Target, a bacterial transcriptional regulator of the AsnC family: MSSRPLDQVDLAILRQLQDDGRRSFTDIASALGLSVGTIRNRFTRLLEDGTLHVIGRADPHRVGFHAPANVHIAVRPPQLITAAAAQIADLPETSYVAIVSGPYDLEVDVMCRDLAHLTELVTERLPRIPGVADTHTSLILRVVKYAQPNLELLHPEAQGAAEGDADTTDPNPSP

Starting design, a 75-residue minibinder: SNEEKYIQLMIEVIKKEYGGDSEEKINKVLEVLKSMSPDDRKELVSLFAKSDEEGQKKMIELMLQYYEMMQEAQQ

The predicted pose of the binder on its target:
Amino acid sequence: MSSRPLDQVDLAILRQLQDDGRRSFTDIASALGLSVGTIRNRFTRLLEDGTLHVIGRADPHRVGFHAPANVHIAVRPPQLITAAAAQIADLPETSYVAIVSGPYDLEVDVMCRDLAHLTELVTERLPRIPGVADTHTSLILRVVKYAQPNLELLHPEAQGAAEGDADTTDPNPSP
Amino acid sequence: SNEEKYIQLMIEVIKKEYGGDSEEKINKVLEVLKSMSPDDRKELVSLFAKSDEEGQKKMIELMLQYYEMMQEAQQ
């Protein structure tokens, strides 16, 4: 049951909740022409298997994070990458930590209150983590888009041209 | 004061690092410092004074990026 691929009802429920995460089971059921019991059972399974998360998301700038930044980190020797990533993920400022390919080993988003906070993090705290050899910091001047994956790309109407292997590979839709 | 001494150090580092471009960058950095609360400014310039050369260069680059953010917000 919970190990099955998502079906079109599951995707339709997810699309409803992407539009409004507070939408009631009654409203979803009405929109999809299904029973409330069906919606509740599918919703519960989607939560339990980790497919769906329901969260309140605050705009970082509006709540007081005025120095958001993306930091690329080189870790040497490479054997330290996993340990460094874990320590960096434990910092209260980090909102995203990924091990990446290319000239840097980690990509990190940090949410800092102001320039002084960001400066202390990048020049004093990050370099003290074992293996951190270099950092490159880009202050985020303006966020142009922050979005969830567009589930309409998985809609059946695209089936006529595709063989049905939907591949969502956007783990970080926006910094 | 220590703050004034540290700001003068910051100016001298910018002159050393940027040469003929330094006047513009100094003005940008000073504008960033003026935009900060007194407590934050004191903390940042104190951290600058404690930092090694690589840290000081990174801090100046961050302040110049912050200046650009201030300009973006004023559009």
């Amino acid at each position: 049951m919970s190990s099955r691929p998502l079906d079109q009802v599951d995707l339709a429920i997810l699309r409803q909740l992407q539009d409004d995460g507070r939408r009631s089971f009654t409203d979803i059921a009405s929109a999809l022409g299904l029973s409330v019991g069906t919606i509740r059972n599918r919703f519960t399974r989607l939560l339990e298997d980790g497919t769906l998360h329901v969260i309140g998301r605050a705009d970082p700038h509006r709540v007081g994070f005025h120095a958001p930044a993306n930091v690329h980190i080189a870790v040497r020797p490479p054997q330290l990458i996993t340990a460094a990533a874990a320590q960096i993920a434990d910092l209260p400022e980090t909102s995203y930590v990924a091990i990446v390919s290319g000239p840097y080993d980690l990509e990190v988003d940090v949410m800092c209150r102001d320039l002084a906070h960001l400066t202390e993090l990048v020049t004093e705290r990050l370099p003290r983590i074992p293996g951190v050899a270099d950092t490159h910091t880009s202050l985020i001047l303006r966020v142009v888009k922050y979005a969830q994956p567009n589930l309409e790309l998985l809609h059946p109407e695209a089936q006529g041209a595709a063989e049905g292997d939907a591949d969502t590979t956007d783990p970080n839709p926006s910094p | 004061s220590n703050e004034e001494k540290y700001i003068q150090l910051m100016i001298e580092v910018i002159k050393k690092e940027y040469g003929g471009d330094s006047e513009e960058k100094i003005n940008k950095v000073l504008e960033v410092l003026k935009s900060m609360s007194p407590d934050d400014r004191k903390e940042l310039v104190s951290l600058f004074a404690k930092s090694d050369e690589e840290g000081q260069k990174k801090m100046i680059e961050l302040m110049l990026q912050y200046y650009e953010m201030m300009q973006e917000a004023q559009q």

The site comprises a target helix from Leu115 to Glu124, strand residues between Ala133 and Leu139, and loop residues including Asp114, Leu141 and Arg142. Binder helix 3 lies against the target helix, while binder helix 4 touches the helix, the strand and the loop beyond it. All structures and outcomes here are computed, and none has been measured. Each mutant is made from, and compared with, the best design so far, called the incumbent.

## Mutant 1

What does the charge reversal Glu68Arg do in binder helix 4?

Result: The ranking is about the same, and the starting design stays. Both side chains pack against target Leu141. The contact probably uses their nonpolar stems, leaving the charge at the tip unimportant.

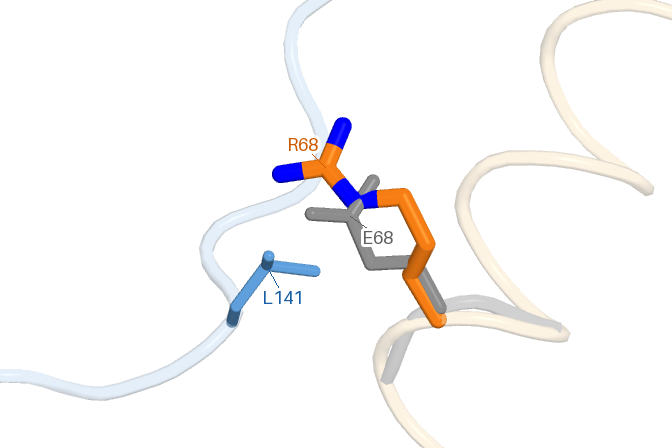
Glu68Arg beside target Leu141, with the old side chain gray, the new one orange and target residues blue. Only one of the repeated predictions is pictured each time, with dashes for its possible hydrogen bonds; the text goes by what most predictions agree on, which may be fewer bonds.

## Mutant 2

How does Lys58Pro, in helix 4, fare?

Result: It ranks lower and is dropped. Lys58 forms a salt bridge with target Asp134, and the mutant has no reliable pose. Proline removes the charge and lacks the backbone NH a helix uses for hydrogen bonding, so either could be responsible.

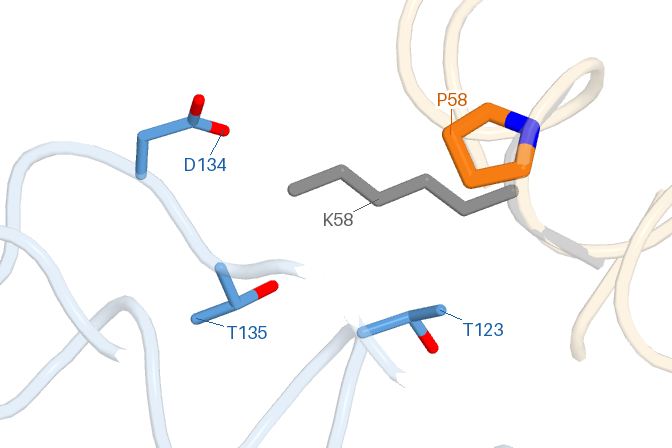
Lys58Pro laid onto the incumbent's pose, near target Thr123, Asp134 and Thr135.

## Mutant 3

What follows from Asp40Trp in helix 3?

Result: The mutant is less likely to bind, by the model, and is set aside. Asp40 sits near the like charge of target Asp114. Tryptophan removes that pairing, yet cannot be placed with confidence. Its large ring may fit poorly at the start of the target helix.

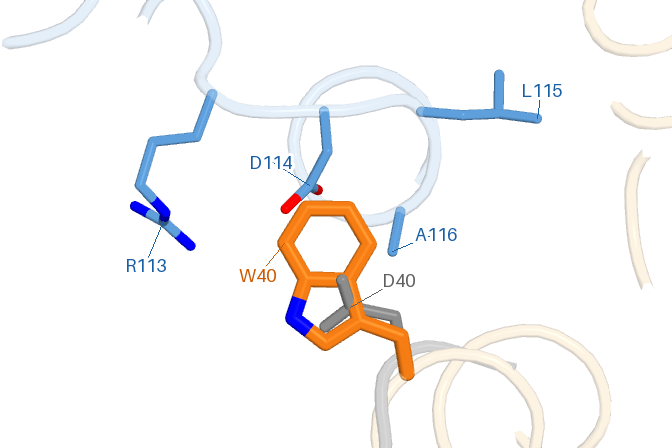
Asp40Trp laid onto the incumbent's pose, near target Asp114, Leu115 and Ala116.

## Mutant 4

How does Asp40Leu/Leu62Gln/Gln65Tyr, spanning helices 3 and 4, compare?

Result: The combination is computed to be unfavorable and is not kept. In the incumbent, Asp40 is near target Asp114, Leu62 packs on target Thr137, and Gln65 touches target Leu139 while hydrogen bonding to the backbone of Thr137 and Leu139. The mutant's pose is uncertain. A more polar residue 62 or the loss of the amide at 65 could hurt, but the effects cannot be separated.

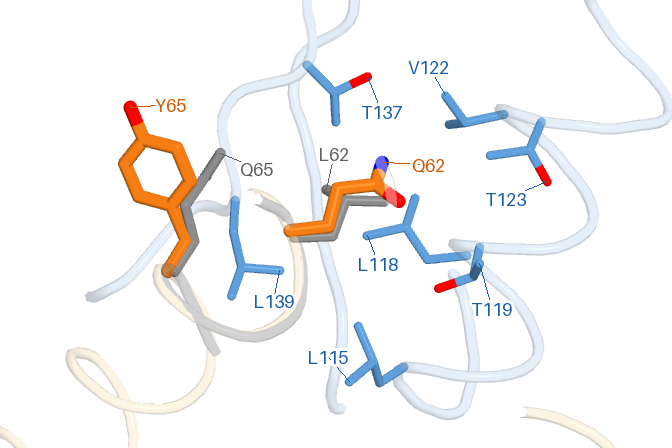
Leu62Gln and Gln65Tyr laid onto the incumbent's pose, near target Thr119, Thr137 and Leu139.

## Mutant 5

What is the effect of Met59Phe/Gln65Arg/Tyr66Gly, all in helix 4?

Result: It ranks far lower and is discarded. Met59 rests on target Thr119, Gln65 bonds to the strand backbone, and Tyr66 packs against target Leu115 and Leu139. No dependable pose remains. Glycine removes an entire ring and tends to loosen helices, though the other mutations may share the blame.

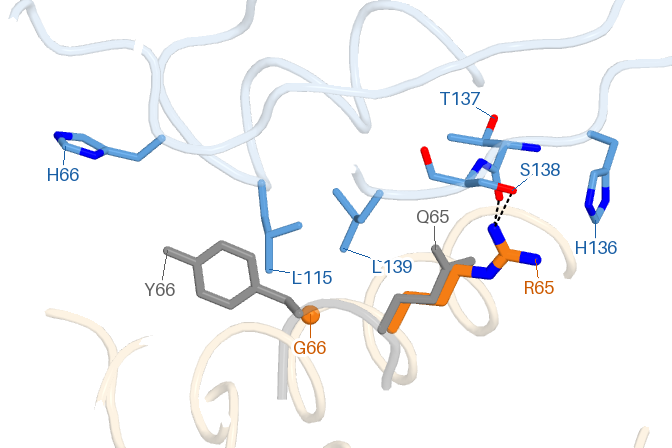
Gln65Arg and Tyr66Gly near target Leu115, Thr137 and Leu139.

## Mutant 6

Does Met63Val, in helix 4, change the prediction?

Result: Predicted binding is essentially unchanged, so the incumbent stands. Valine reaches target Leu115 just as methionine does, suggesting that a shorter nonpolar side chain suffices.

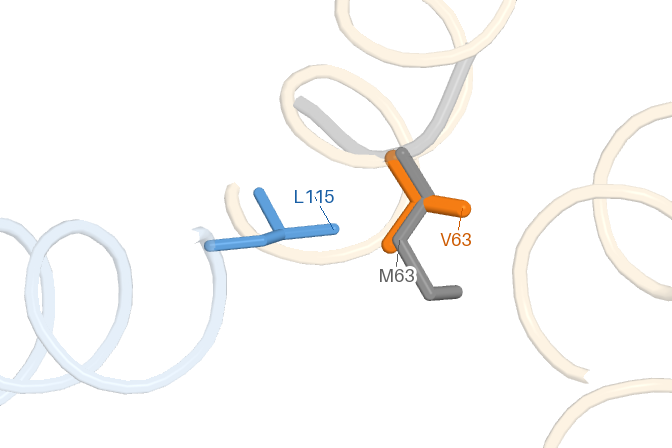
Met63Val beside target Leu115.

## Mutant 7

What comes of Asp40Glu in helix 3?

Result: This mutant ranks higher and becomes the incumbent. Glu40 is still near the negative charge of target Asp114, but now packs on Asp114 and Ala116 and hydrogen bonds to the backbone of Leu115 and Ala116. Binder Met36 also gains contact with Leu115, and binder Glu43 with Ala116.

The first turn of a helix exposes backbone NH groups. An extra methylene probably lets the carboxylate reach and cap them, outweighing the nearby like charge.

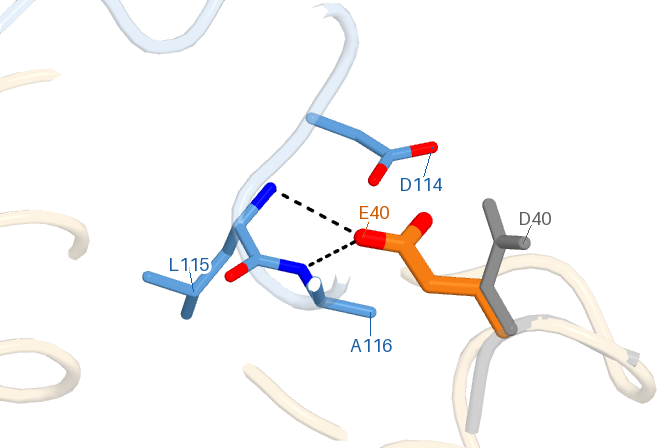
Asp40Glu with target Asp114, Leu115 and Ala116.

## Mutant 8

How does Lys50Arg, in helix 3, perform?

Result: It ranks level with the incumbent and is not adopted. Lys50 has no lasting target contact, whereas arginine forms a salt bridge with target Glu124. Meanwhile, binder Glu40 loses its hydrogen bond to target Ala116. These changes may cancel, or the salt bridge may simply be worth little.

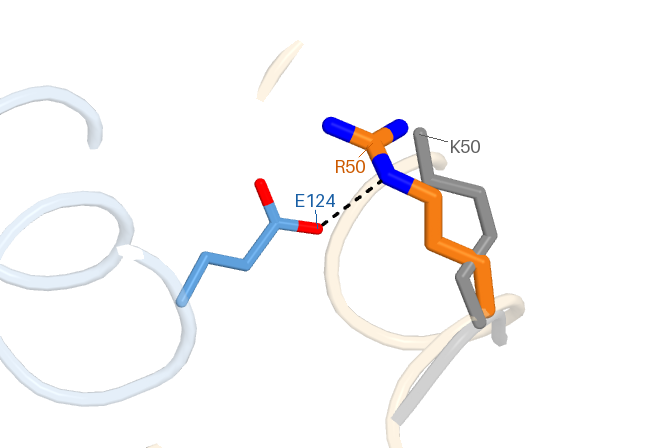
Lys50Arg with target Glu124.

## Mutant 9

What happens with Leu44Phe in helix 3?

Result: The mutation is predicted to destabilize the complex, and leucine stays. Leu44 lies against target Ala116 and Thr119, while the phenylalanine mutant has no well-defined pose. Both residues are hydrophobic, so the likely difficulty is fitting a larger, rigid ring against the target helix.

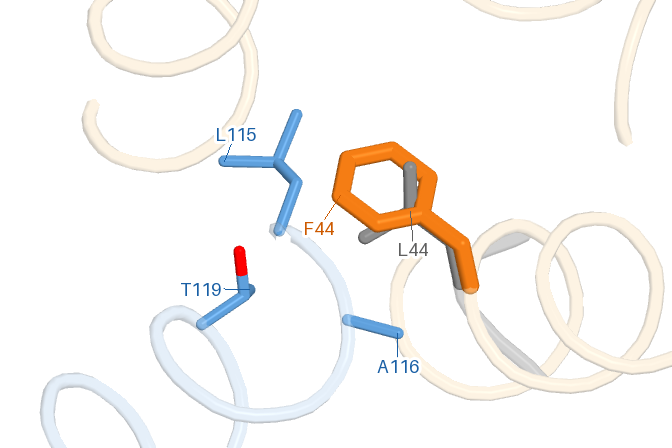
Leu44Phe near target Leu115, Ala116 and Thr119.

## Mutant 10

How does Tyr66Ile, in helix 4, compare?

Result: By the model, it is far less likely to bind, and it is dropped. Tyr66 spans target Leu115 and Leu139, linking the helix and strand parts of the site. With isoleucine the placement becomes unreliable. Hydrophobicity alone appears insufficient, perhaps because the short, branched side chain lacks the ring's reach and flat face.

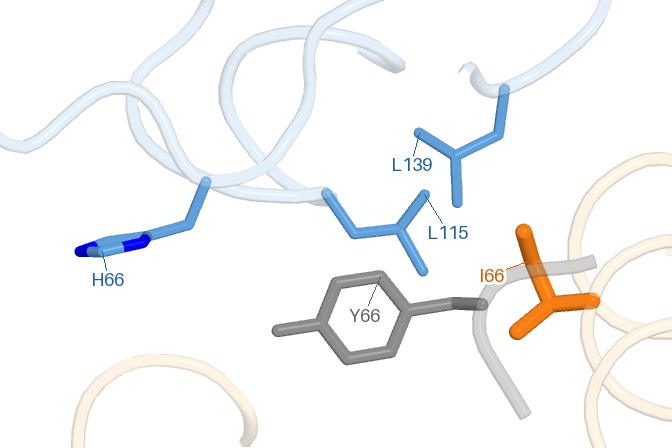
Tyr66Ile near target His66, Leu115 and Leu139.

## Mutant 11

What does Met69Asn do in helix 4?

Result: It ranks lower, so methionine is retained. Met69 covers target Leu139 and Leu141, and the mutant yields no trustworthy pose. A short, polar amide is probably a poor partner for these leucines.

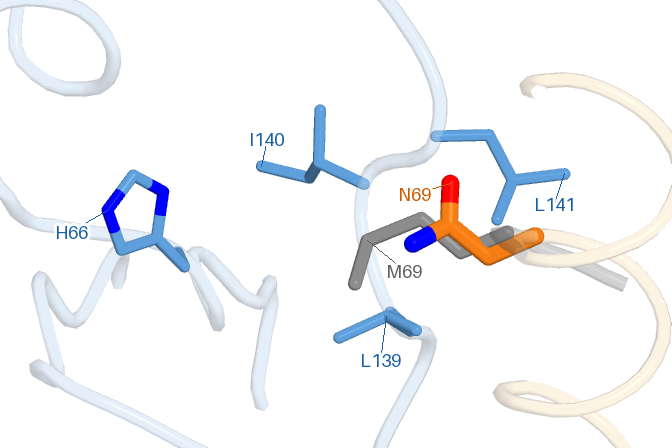
Met69Asn near target Leu139, Ile140 and Leu141.

## Mutant 12

Where does Gly55Ser/Gln65Glu/Tyr66Arg, in helix 4, rank?

Result: It falls far below the incumbent and is discarded. Gly55 only grazes target Thr123, Gln65 bonds to the backbone of target Thr137 and Leu139, and Tyr66 packs on target Leu115 and Leu139. The mutant's pose is unresolved. Glutamate lacks glutamine's hydrogen bond donor, and arginine brings a charge to the leucines, but neither is tested alone.

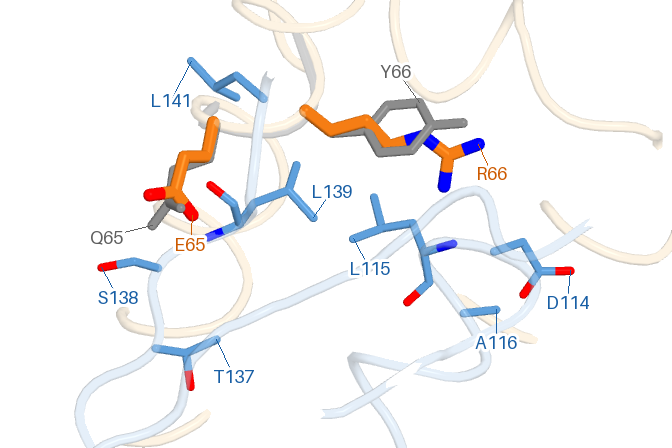
Gln65Glu and Tyr66Arg laid onto the incumbent's pose, near target Leu115, Thr137 and Leu139.

## Mutant 13

What is the outcome of Glu40Tyr/Tyr66Ile/Glu68Tyr, across helices 3 and 4?

Result: The set is computed to be strongly unfavorable and is not kept. It replaces the carboxylate bonded to target Leu115 and Ala116, the ring against target Leu115 and Leu139, and the side chain on target Leu141. No pose is convincing. Tyr66Ile alone already causes a large drop, so little can be concluded about the new tyrosines.

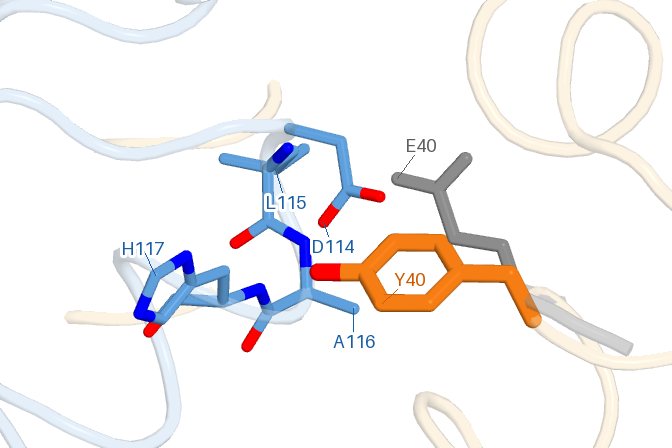
Glu40Tyr laid onto the incumbent's pose, near target Asp114, Leu115 and Ala116.

## Mutant 14

How does Asp39Gly in helix 3 fare together with Met69Tyr/Glu72Phe in helix 4?

Result: The combination is computed to be roughly neutral, and the incumbent stays. Position 39 has no persistent target contact either way. Tyr69 keeps target Leu141 but loses Leu139, and Phe72 trades a salt bridge with target Arg142 for packing on Leu141 and Arg142.

Elsewhere, binder Leu62 gains target Thr119, Glu40 loses its bond to Ala116, and Gln65 stops packing on Leu139. Gains and losses may balance.

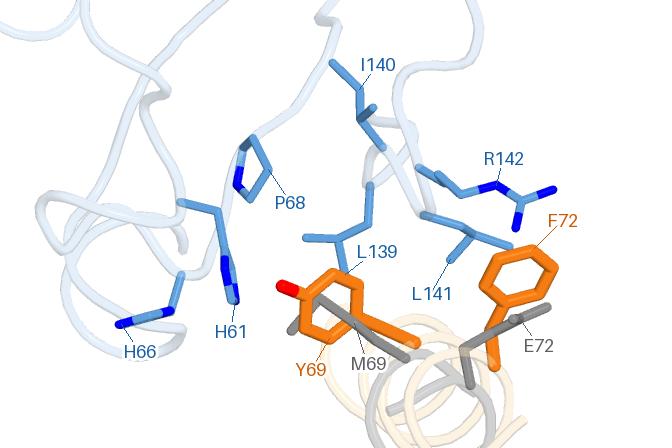
Met69Tyr and Glu72Phe with target Leu139, Leu141 and Arg142.

## Mutant 15

What follows from Tyr66Glu in helix 4?

Result: It is predicted to destabilize the complex greatly and is dropped. The ring on target Leu115 and Leu139 gives way to a carboxylate, and the pose becomes uncertain. Charge beside leucines is probably costly, but since isoleucine also fares badly, losing the tyrosine itself is the likelier common cause.

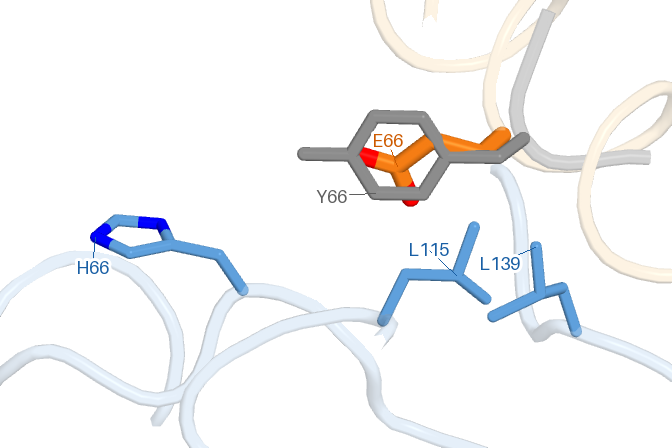
Tyr66Glu near target His66, Leu115 and Leu139.

## Mutant 16

What does Glu43Lys/Glu54Lys/Glu72Tyr do across helices 3 and 4?

Result: The mutant is more likely to bind, by the model, and becomes the incumbent. Glu54 lies near the like charge of target Asp134, whereas Lys54 hydrogen bonds to the backbone of target Ala133. Tyr72 gives up the salt bridge with target Arg142 to pack on Leu141 and Arg142. Lys43 only brushes target Ala116, where glutamate packs, and binder Glu40 loses its bond to that residue.

Relieving repulsion at 54 is a plausible benefit, but no single mutation can take the credit.

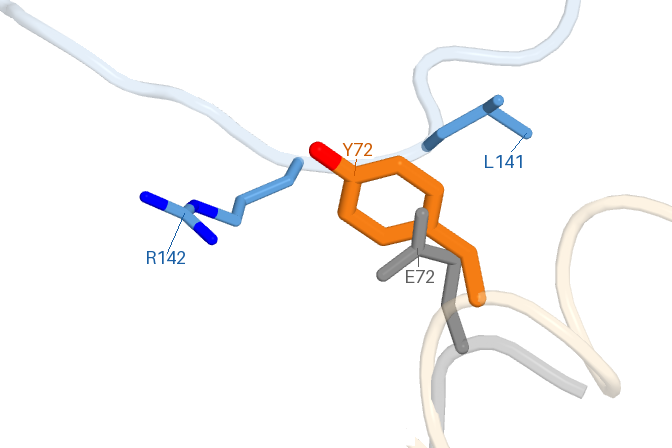
Glu72Tyr with target Leu141 and Arg142.

## Mutant 17

How does Met59Ala, in helix 4, compare?

Result: It ranks far higher and is the new incumbent. Met59 packs on target Thr119, while alanine only skims Thr119 and Thr123. However, binder Leu62 now reaches target Leu118 and Val122, and Glu40 regains its hydrogen bond to target Ala116. Methionine may act as a wedge, so that trimming it lets helix 4 settle against the target helix.

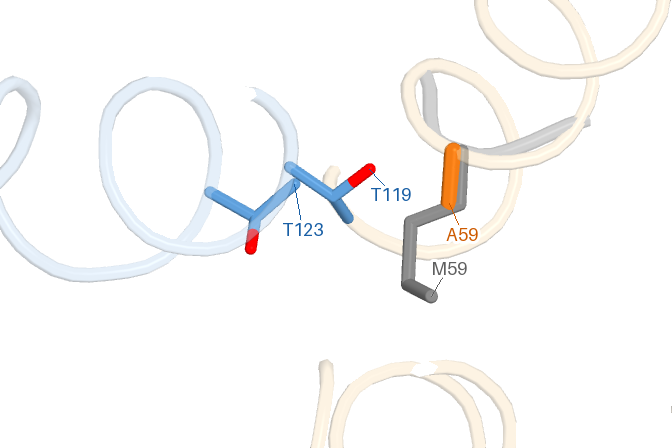
Met59Ala with target Thr119 and Thr123.

## Mutant 18

What is the effect of Gly55Val/Lys58Arg/Ala59Arg in helix 4?

Result: It is computed to be highly unfavorable, and the incumbent stays. Gly55 lightly touches target Thr123, and Ala59 does the same with Thr119 and Thr123. Lys58 pairs with target Asp134 and bonds to the backbone of Thr135. The mutant cannot be positioned reliably. Added bulk at 55 and 59 may push the helices apart, although the change at 58 could also contribute.

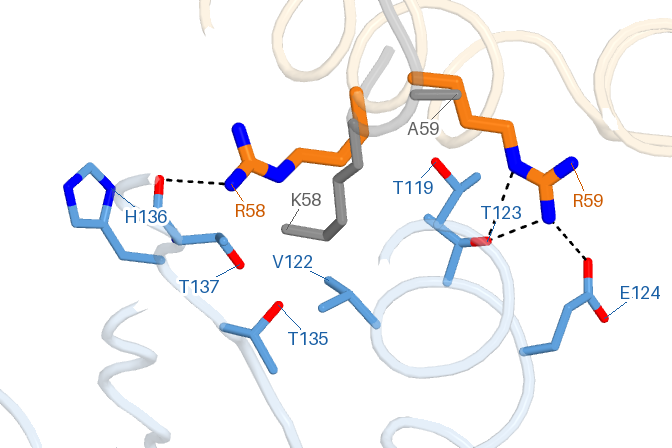
Lys58Arg and Ala59Arg near target Thr119, Thr123 and Thr135.

## What the predictions favor

The best design is mutant 17, which carries Asp40Glu/Glu43Lys/Glu54Lys/Met59Ala/Glu72Tyr and ranks far above the start, with a confidently predicted interface.

Final design: SNEEKYIQLMIEVIKKEYGGDSEEKINKVLEVLKSMSPDERKKLVSLFAKSDEKGQKKAIELMLQYYEMMQYAQQ

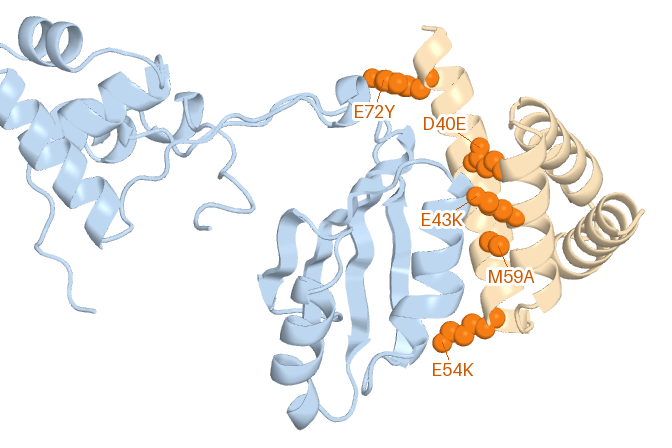
The final complex, with the target pale blue, the binder pale orange and the side chains that differ from the start as orange spheres.

The predictions favor nonpolar cover for the target's leucines. Binder Tyr66 on Leu115 and Leu139 is especially sensitive, as every mutant replacing it ranks far lower. Position 69 suits methionine over asparagine and tolerates tyrosine in one combination, while 63 accepts methionine or valine. Along the target helix, size appears to matter: leucine is preferred to phenylalanine at 44, and alanine to methionine at 59, with Leu62 packing on target Leu118, Thr119, Val122 and Thr137.

The favored polar contacts include several to the target backbone. Glu40 bonds to the start of the helix, and Gln65, never changed alone, bonds to the strand. Lys54 and Lys58 both pair with target Asp134 in the final design. At the edge, 68 takes either charge, and 72 can hold an aromatic ring against target Arg142.

The predictions argue against losing Tyr66, placing proline at 58 or a short polar residue at 69, and putting large rings at 40 or 44 or bulk at 59.